Scientist: The site on this MazG-related protein from Shewanella mixes exposed hydrocarbon with acidic and polar side chains. How does a small binder cover the greasy parts while satisfying the polar ones?

The target sequence is MSYENAFHWIIDFLEQESVPYMIMGGLAAYAYGSERELYDVDLYIPQLALAAVADYGKGAKTFGPSRYKDEFWDIEGTQFVVDSVKVEITTDHNCRFFCEKDSMWIEQNIDFDSTVTKTLFGREVEVMRLDHLLSYKAQLARDVDLDDVCRLEEAIG

The starting 64-residue minibinder is QEIKYVKLTKKAYHFAIRVLKNMPEFESPEEAFELLEENAENFTPEEYDYIRANIALEVEELEQ

A model of the two together, with the target as the first chain:
Amino acid sequence: MSYENAFHWIIDFLEQESVPYMIMGGLAAYAYGSERELYDVDLYIPQLALAAVADYGKGAKTFGPSRYKDEFWDIEGTQFVVDSVKVEITTDHNCRFFCEKDSMWIEQNIDFDSTVTKTLFGREVEVMRLDHLLSYKAQLARDVDLDDVCRLEEAIG
Amino acid sequence: QEIKYVKLTKKAYHFAIRVLKNMPEFESPEEAFELLEENAENFTPEEYDYIRANIALEVEELEQ
């Protein structure tokens, strides 16, 4: 599957190079039982690994490494396309998202020691804590985020 | 200054991440370098140099 190939492509490198990481976004929601389609592979890495990841993916790179800011995110990262699947890498350096309800940027504290191990596509991987995942999605509150919160709450019961 | 990638062990990554994360709370940059020196025997020369270079870059960023 194209998605699984892109997933394995990035996880293979991170594990081979002993890079801590944390799966987030829609893939993290899927790991907790959200019934959703998967489009992108989204994960955090430490900033000091960014150059290595960018070099590994240089043949597939579509963005960065660079700071990036839009109406929802103020982050540092790089992006690749592998088998038509976007792989989005964000570092832990000054990672911020915008809470429109409170009209403020919120700094995410990315702690690679507080991940949850899940099985995805036949391998054990490190995923953002469920409470942190729900929290940032509820505050970011884009339609896709609120859909994820709803489905996750249904899956948990 | 150019920093050439060095593969770190998982322990070296976690050490470096913790030091870099705490640096804004340190009273001076010397504190980060002292922590590295106190743990230097845990790293190869290549790992030590890579961690030290990344600490130095963070010092420059914090001084801006």
């Amino acid at each position: 599957m194209s998605y699984e190939n892109a997933f394995h492509w990035i996880i293979d490198f991170l594990e081979q190079e002993s890079v801590p990481y944390m799966i987030m976004g829609g893939l993290a929601a899927y790991a907790y039982g959200s019934e959703r389609e998967l489009y992108d592979v989204d994960l955090y890495i430490p900033q000091l690994a960014l150059a290595a990841v960018a070099d590994y993916g240089k043949g597939a790179k579509t963005f960065g490494p660079s700071r990036y800011k839009d109406e929802f995110w103020d982050i540092e990262g790089t992006q690749f396309v592998v088998d038509s699947v976007k792989v989005e890498i964000t570092t832990d350096h000054n990672c911020r998202f915008f809470c429109e309800k409170d009209s403020m940027w919120i700094e995410q504290n990315i702690d690679f020691d507080s991940t949850v191990t899940k099985t995805l596509f036949g391998r054990e991987v490190e995923v953002m804590r469920l409470d942190h995942l729900l929290s940032y999605k509820a505050q970011l509150a884009r339609d896709v985020d609120l859909d994820d919160v709803c489905r996750l709450e249904e899956a948990i019961g | 200054q150019e920093i050439k990638y060095v593969k770190l062990t998982k322990k070296a990554y976690h050490f470096a991440i913790r030091v870099l994360k705490n640096m804004p709370e340190f009273e001076s940059p010397e504190e980060a370098f002292e922590l590295l020196e106190e743990n230097a025997e845990n790293f190869t020369p290549e790992e030590y140099d890579y961690i030290r270079a990344n600490i130095a870059l963070e010092v420059e960023e914090l001084e801006q």

Colleague: We can follow that through mutations in the binder, each set compared with the current lead, the best design so far. All structures and binding effects here come from computation, not measurement.

Scientist: Round one makes Y5F/L8R/R18E in the starting design. Y5, in a loop, hydrogen-bonds to target E17 and rests against target A52. L8 grazes the target, and R18 has no steady partner.

Colleague: Predicted binding is much weaker, with no reliable bound structure. Phenylalanine lacks the hydroxyl that could pair with target E17, but the charge changes may matter too.

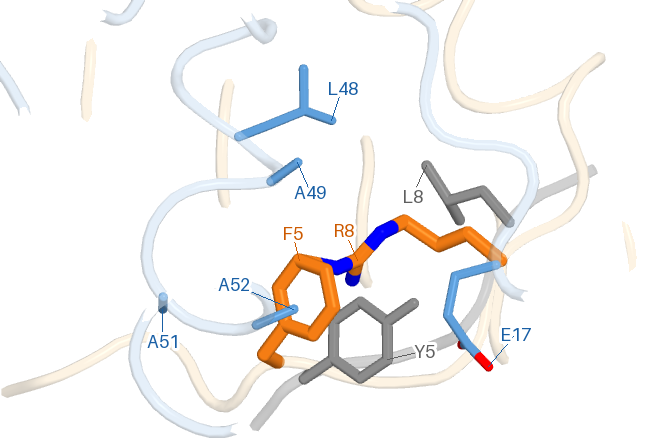
Y5F/L8R laid onto the earlier pose near target E17, L48 and A52, with old side chains gray, new ones orange and target residues blue. Throughout, dashed lines are the polar contacts of just the one model drawn; the text follows the consensus of the predictions, so the two can differ.

Scientist: What about K21R/N54H/E58R? K21, in helix 1, hydrogen-bonds to target N109. In helix 3, N54 just brushes target L48, and E58 target H93.

Colleague: These are predicted to improve binding, giving a new lead. R21 forms a salt bridge with target D111, H54 lies against target L48, and R58 hydrogen-bonds to target Q47 while leaning on target H93. Each adds contact, so the credit can't be assigned to one.

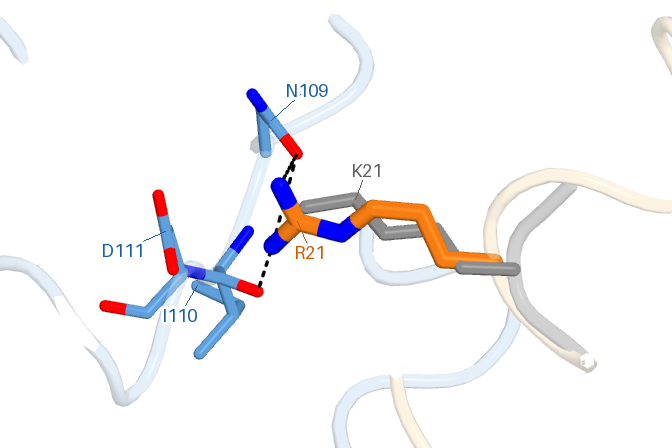
K21R beside target N109, I110 and D111.

Scientist: Round three is Y5E/H14F/E61D. Y5 still bonds to target E17, H14 hydrogen-bonds to target D113, and E61 both bonds to and rests on target H93.

Colleague: Predicted binding is weaker. E5 loses the hydrogen bond and sits near target D55, where like charges probably repel. F14 trades its hydrogen bond for packing, and the shorter D61 keeps its bond but loses its packing.

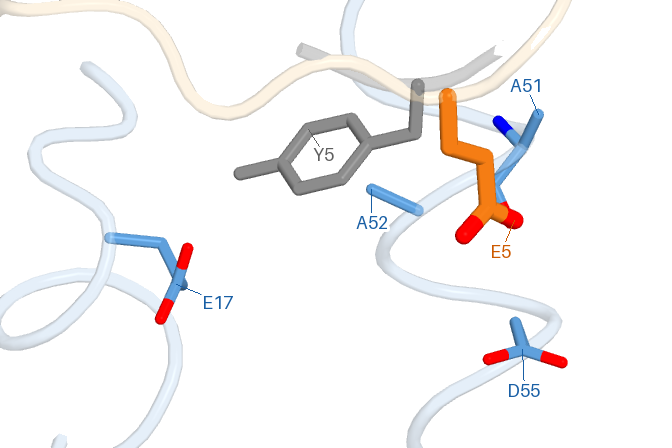
Y5E among target E17, A51, A52 and D55.

Scientist: And L8I/R21K/Y50W? L8 skims the surface, R21 pairs with target D111, and Y50, in helix 3, touches target L48 and hydrogen-bonds to its backbone.

Colleague: The set is predicted to diminish binding sharply. K21 swaps the salt bridge for hydrogen bonds to target N109 and I110. W50 still touches target L48 but loses the backbone bond, and the binder's Y5 and K7 lose packing, suggesting a disturbed fit in the loop.

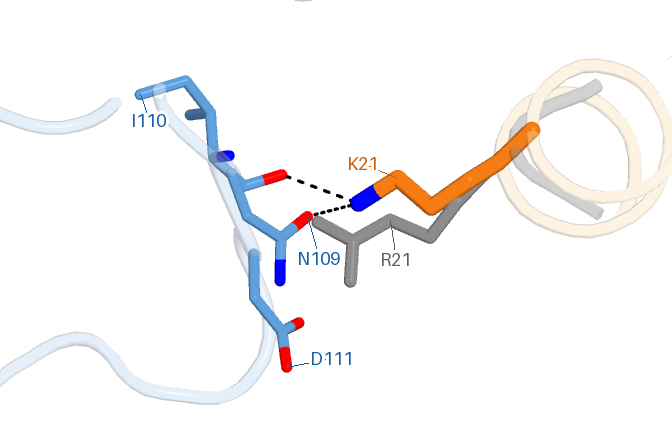
R21K near target N109, I110 and D111.

Scientist: Next comes Y5N/Y13V/R58T. Y5 holds target E17, and R58 target Q47 and H93. Y13, in helix 1, nestles among target S18, V19, P20, P46, L48 and A49.

Colleague: Predicted binding is far weaker, and no convincing complex emerges. Shrinking all three side chains probably removes too much contact at once.

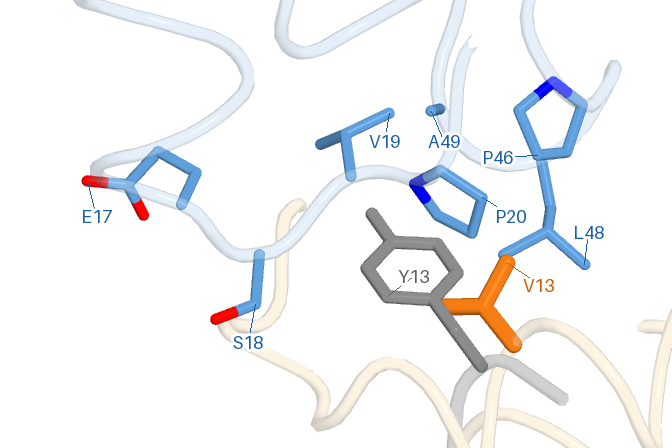
Y13V in the patch including target V19, P20, P46 and L48.

Scientist: How does T9S/A16F/E61D fare? T9 grazes target S18, A16 sits against target L48, and E61 engages target H93.

Colleague: It is predicted to impair binding severely, leaving the binder's placement uncertain. Phenylalanine may not fit where alanine already meets the target, though that mutation isn't isolated.

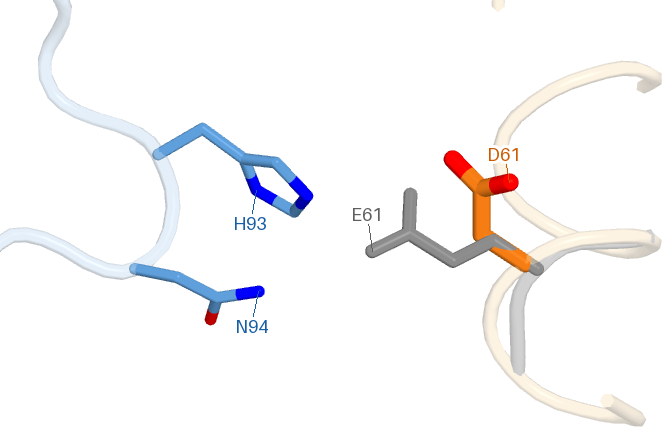
E61D laid onto the earlier pose beside target H93 and N94.

Scientist: Round seven brings E2K/H14R. E2 has no steady contact, while H14 hydrogen-bonds to target D113.

Colleague: The pair is predicted to boost binding and becomes the current lead. R14 forms a salt bridge with target D113, although R21 loses its bridge to target D111. Arginine's positive charge suits the aspartate and is a plausible cause. K2 has no steady partner, but could help by making the binder less negative near an acidic target.

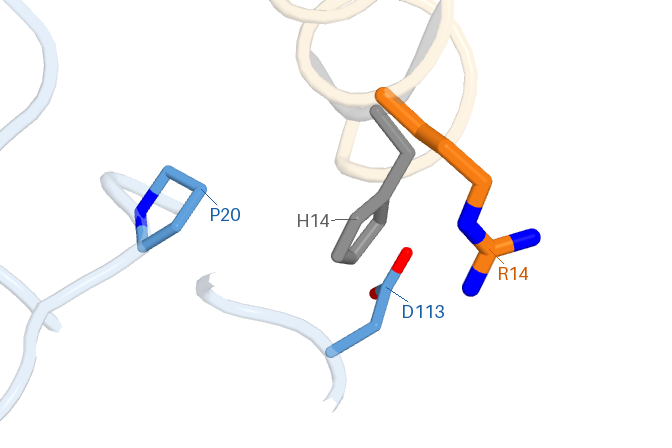
H14R with target P20 and D113.

Scientist: Then Y13F/R21Q? Y13 fills the patch around target P20 and P46, and R21 now only skims target N109 and I110.

Colleague: Predicted binding is much weaker, with no dependable arrangement of the two proteins. The earlier contacts don't explain it well, since phenylalanine keeps the ring. The lost hydroxyl or the lost charge could matter.

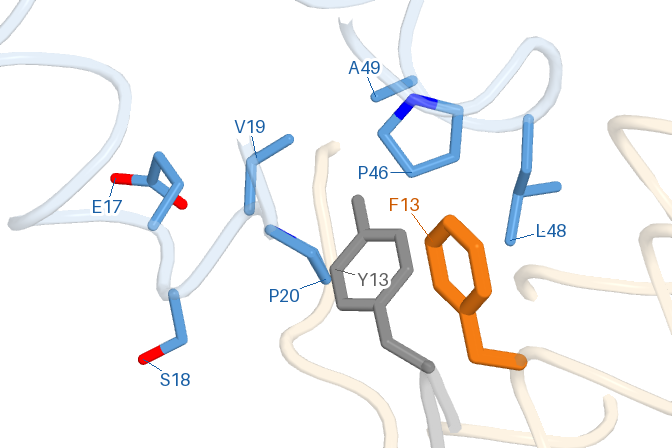
Y13F surrounded by target S18, V19, P20, P46, L48 and A49.

Scientist: Round nine pairs Y5F/K10G. Y5 bonds to target E17 and touches target A52, while K10, in helix 1, brushes target S18.

Colleague: This is predicted to impair binding greatly. The pose shifts, with F5 moving onto target S18, V19, P20 and P46, and R14 losing its salt bridge. The tyrosine hydroxyl may help locate the loop, and glycine may loosen the helix.

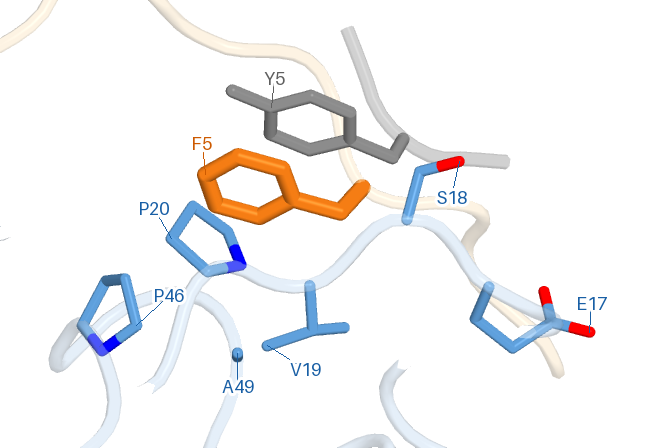
Y5F, with the old binder laid onto the new pose, near target E17, P20 and P46.

Scientist: What happens with K10Y/A16S/E61P? K10 has little contact, A16 meets target L48, and E61 holds target H93.

Colleague: Predicted binding is far weaker, even though Y10 gains contact with target S18 and P20. S16 still meets target L48, but P61 has no steady partner. Proline removes the hydrogen bond and may also distort helix 3.

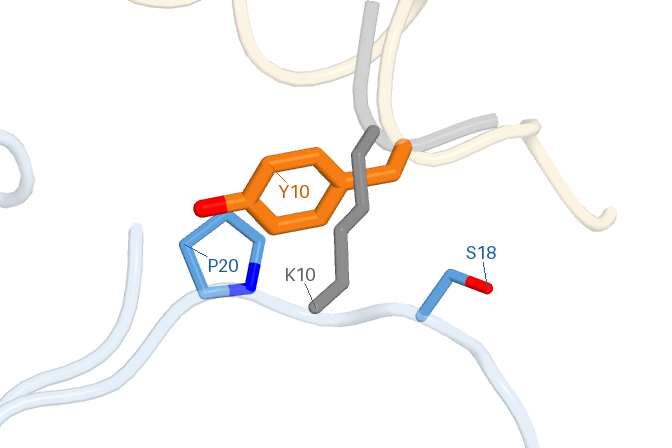
K10Y next to target S18 and P20.

Scientist: Consider L8V/E61D. L8 lightly touches target E17, S18 and L48, and E61 bonds to and lies against target H93.

Colleague: Together they are predicted to diminish binding greatly. V8 no longer reaches target L48, and D61 keeps the bond without the packing. Those differences seem small for such a loss, so leucine may also support the binder's own loop.

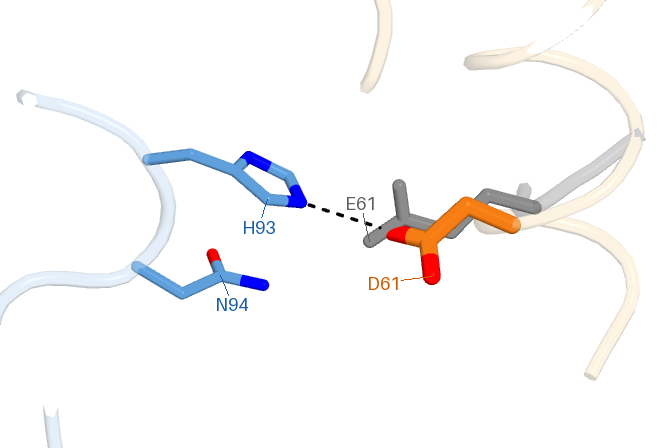
E61D near target H93 and N94.

Scientist: Round twelve is K10L/L20P. Both are in helix 1, with K10 grazing target S18 and L20 grazing target L48.

Colleague: Predicted binding is much weaker, and no bound structure can be trusted. Proline cannot donate a backbone hydrogen bond, so it may disrupt the helix that presents Y13 and R14.

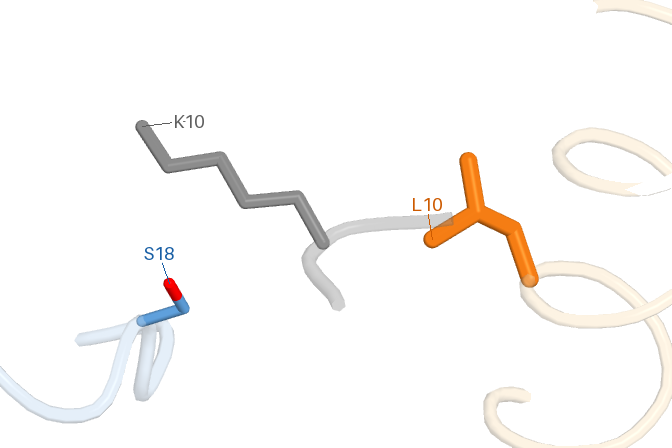
K10L laid onto the earlier pose by target S18.

Scientist: And R58E/E61L? R58 now hydrogen-bonds to target Q47 and H93, E61 bonds to target H93, and both rest against that histidine.

Colleague: They are predicted to impair binding. E58 keeps only a bond to target H93, and L61 hardly reaches the target. This polar corner seems to favor side chains that combine packing with hydrogen bonding.

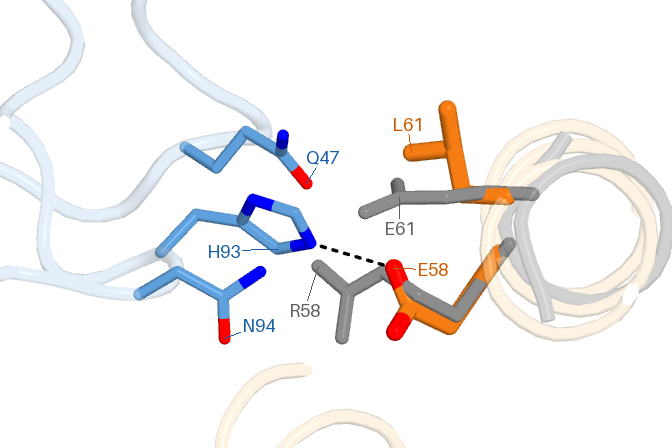
R58E/E61L facing target Q47, H93 and N94.

Scientist: What of K10G/A16I? K10 skims target S18, and A16 sits against target L48.

Colleague: Here predicted binding is far weaker. I16 still touches target L48, but Y50 loses its backbone bond there and Y13 loses contact with target P46. The branched side chain may wedge the surfaces apart, or glycine may unsettle the helix.

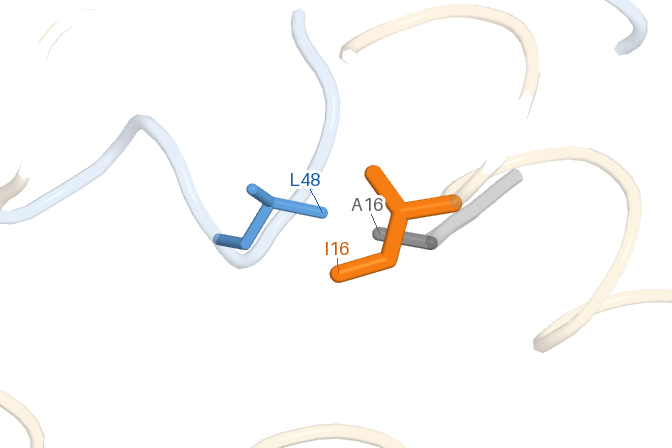
A16I against target L48.

Scientist: Round fifteen makes Y13M/D49A. Y13 occupies its largely nonpolar patch, and D49 has no steady target contact.

Colleague: These are predicted to diminish binding drastically, with no credible complex. Flexible methionine probably cannot replace the broad ring, though D49 could matter within the binder.

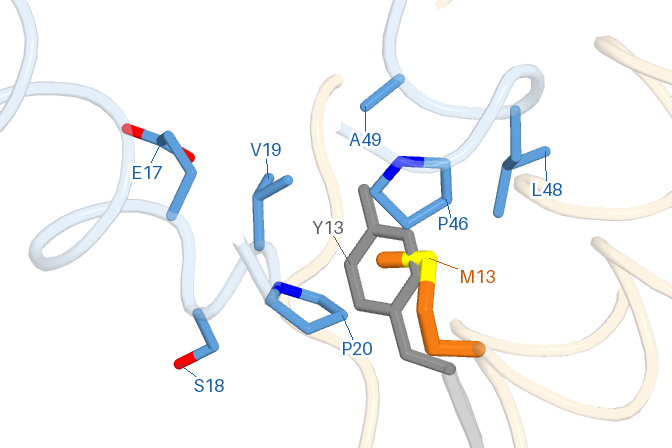
Y13M among target S18, V19, P20, P46, L48 and A49.

Scientist: How about Y5H/R14Y/Y50I? Y5 bonds to target E17, R14 pairs with target D113, and Y50 bonds to the backbone of target L48.

Colleague: Predicted binding is weaker, and all three of those polar links go. H5 retains contact with target A52, Y14 lies over target P20, F112 and D113, and I50 has no steady partner. The binder's R18 takes over the bridge to target D113, which may soften the loss.

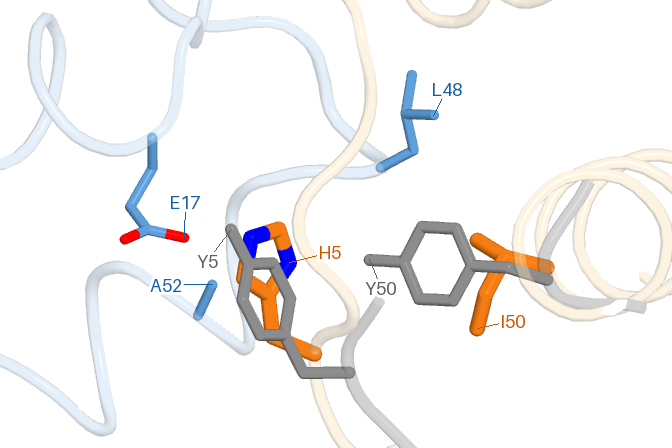
Y5H/Y50I with target E17, L48 and A52.

Scientist: Round seventeen is L8H/Y13W/R14E. L8 brushes the surface, Y13 covers its patch, and R14 pairs with target D113.

Colleague: The combination is predicted to impair binding severely. W13 gains hydrogen bonds to the backbone of target E17 and S18 but leaves target P46, and H8 makes little contact. E14 puts a negative charge beside target D113, a likely penalty even with R18 bridging to that aspartate.

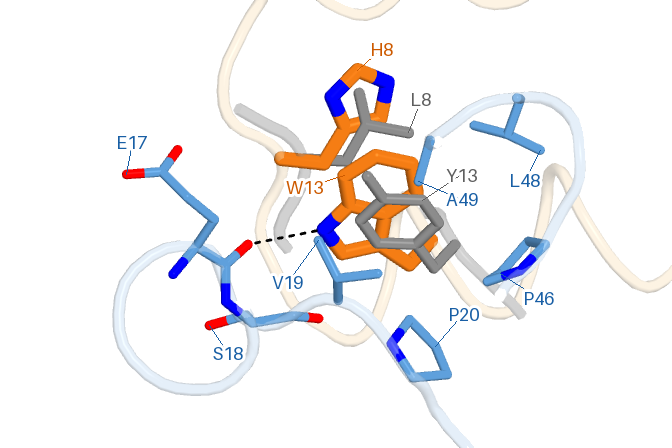
Y13W/L8H near target E17, S18, P20, P46 and L48.

Scientist: And I17T/R21K/R52A? I17 rests on target P46, R21 skims target N109 and I110, and R52 has no steady contact.

Colleague: Predicted binding is weaker, although K21 hydrogen-bonds to target N109 and the backbone of target I110. T17 touches target F112 instead of P46. Losing isoleucine's nonpolar cover over that proline may outweigh the new bonds.

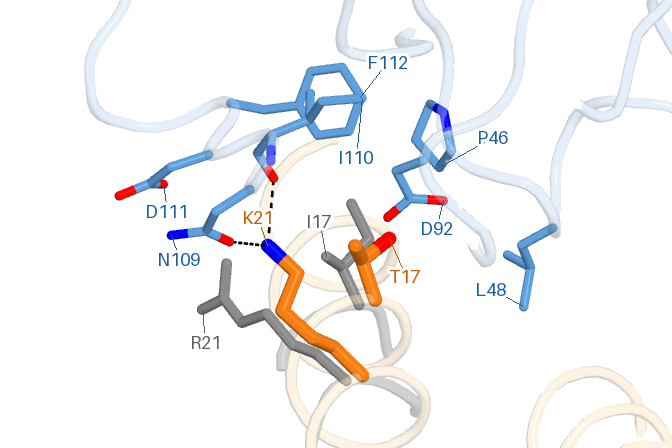
R21K/I17T with target P46, N109, I110 and F112.

Scientist: What does Y13V/R14N/I17T do? Y13 and I17 both touch target P46, and R14 pairs with target D113.

Colleague: It is predicted to diminish binding sharply. V13 reaches only target P20 and P46, N14 makes a hydrogen bond in place of the salt bridge, and T17 scarcely touches the target. Y5 also loses its bond to target E17. The smaller side chains probably leave helix 1 poorly seated.

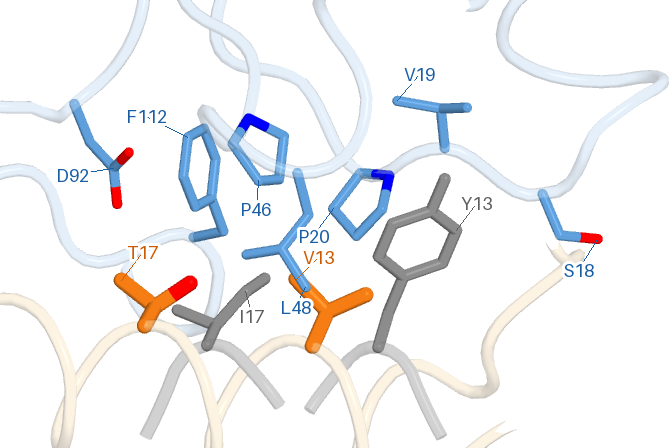
Y13V/I17T near target P20, P46, L48 and F112.

Scientist: So which design is best overall?

Colleague: The lead from round seven, carrying E2K/H14R/K21R/N54H/E58R. Its predicted binding is far stronger than the starting design's, and its interface is modelled with confidence.

Its sequence is QKIKYVKLTKKAYRFAIRVLRNMPEFESPEEAFELLEENAENFTPEEYDYIRAHIALRVEELEQ

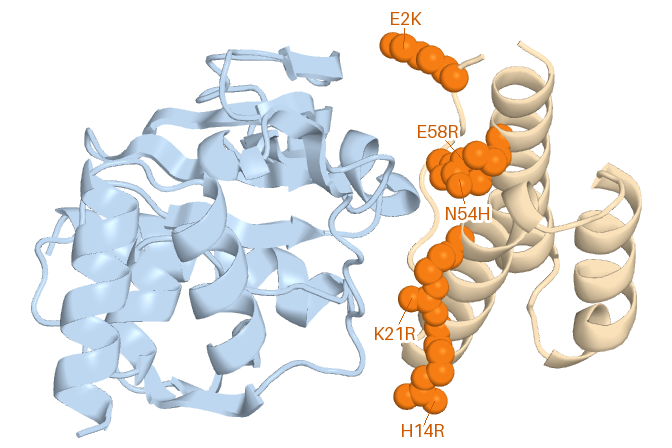
The final complex, with the target pale blue, the binder pale orange and side chains that differ from the start as orange spheres.

Scientist: What does this target want from a binder?

Colleague: Mutations always came in groups, so single preferences are inferences. The predictions favor tyrosine at binder position 13, covering the patch around target P20, P46 and L48, with a small A16 and a nonpolar I17 alongside. Tyrosines at 5 and 50 combine packing with hydrogen bonds to target E17 and the backbone of target L48. The binder's K7 bonds to the backbone of target Q16, and its H54 adds cover on target L48.

Around that center, they favor arginine at 14 for target D113, and long polar side chains, R58 and E61, for the corner at target Q47 and H93. They argue against acids at 5 or 14, bulk at 16, shortening 61, and glycine or proline in the helices. Even the lightly touching L8 and K10 look best kept, since every design that changed either has much weaker predicted binding.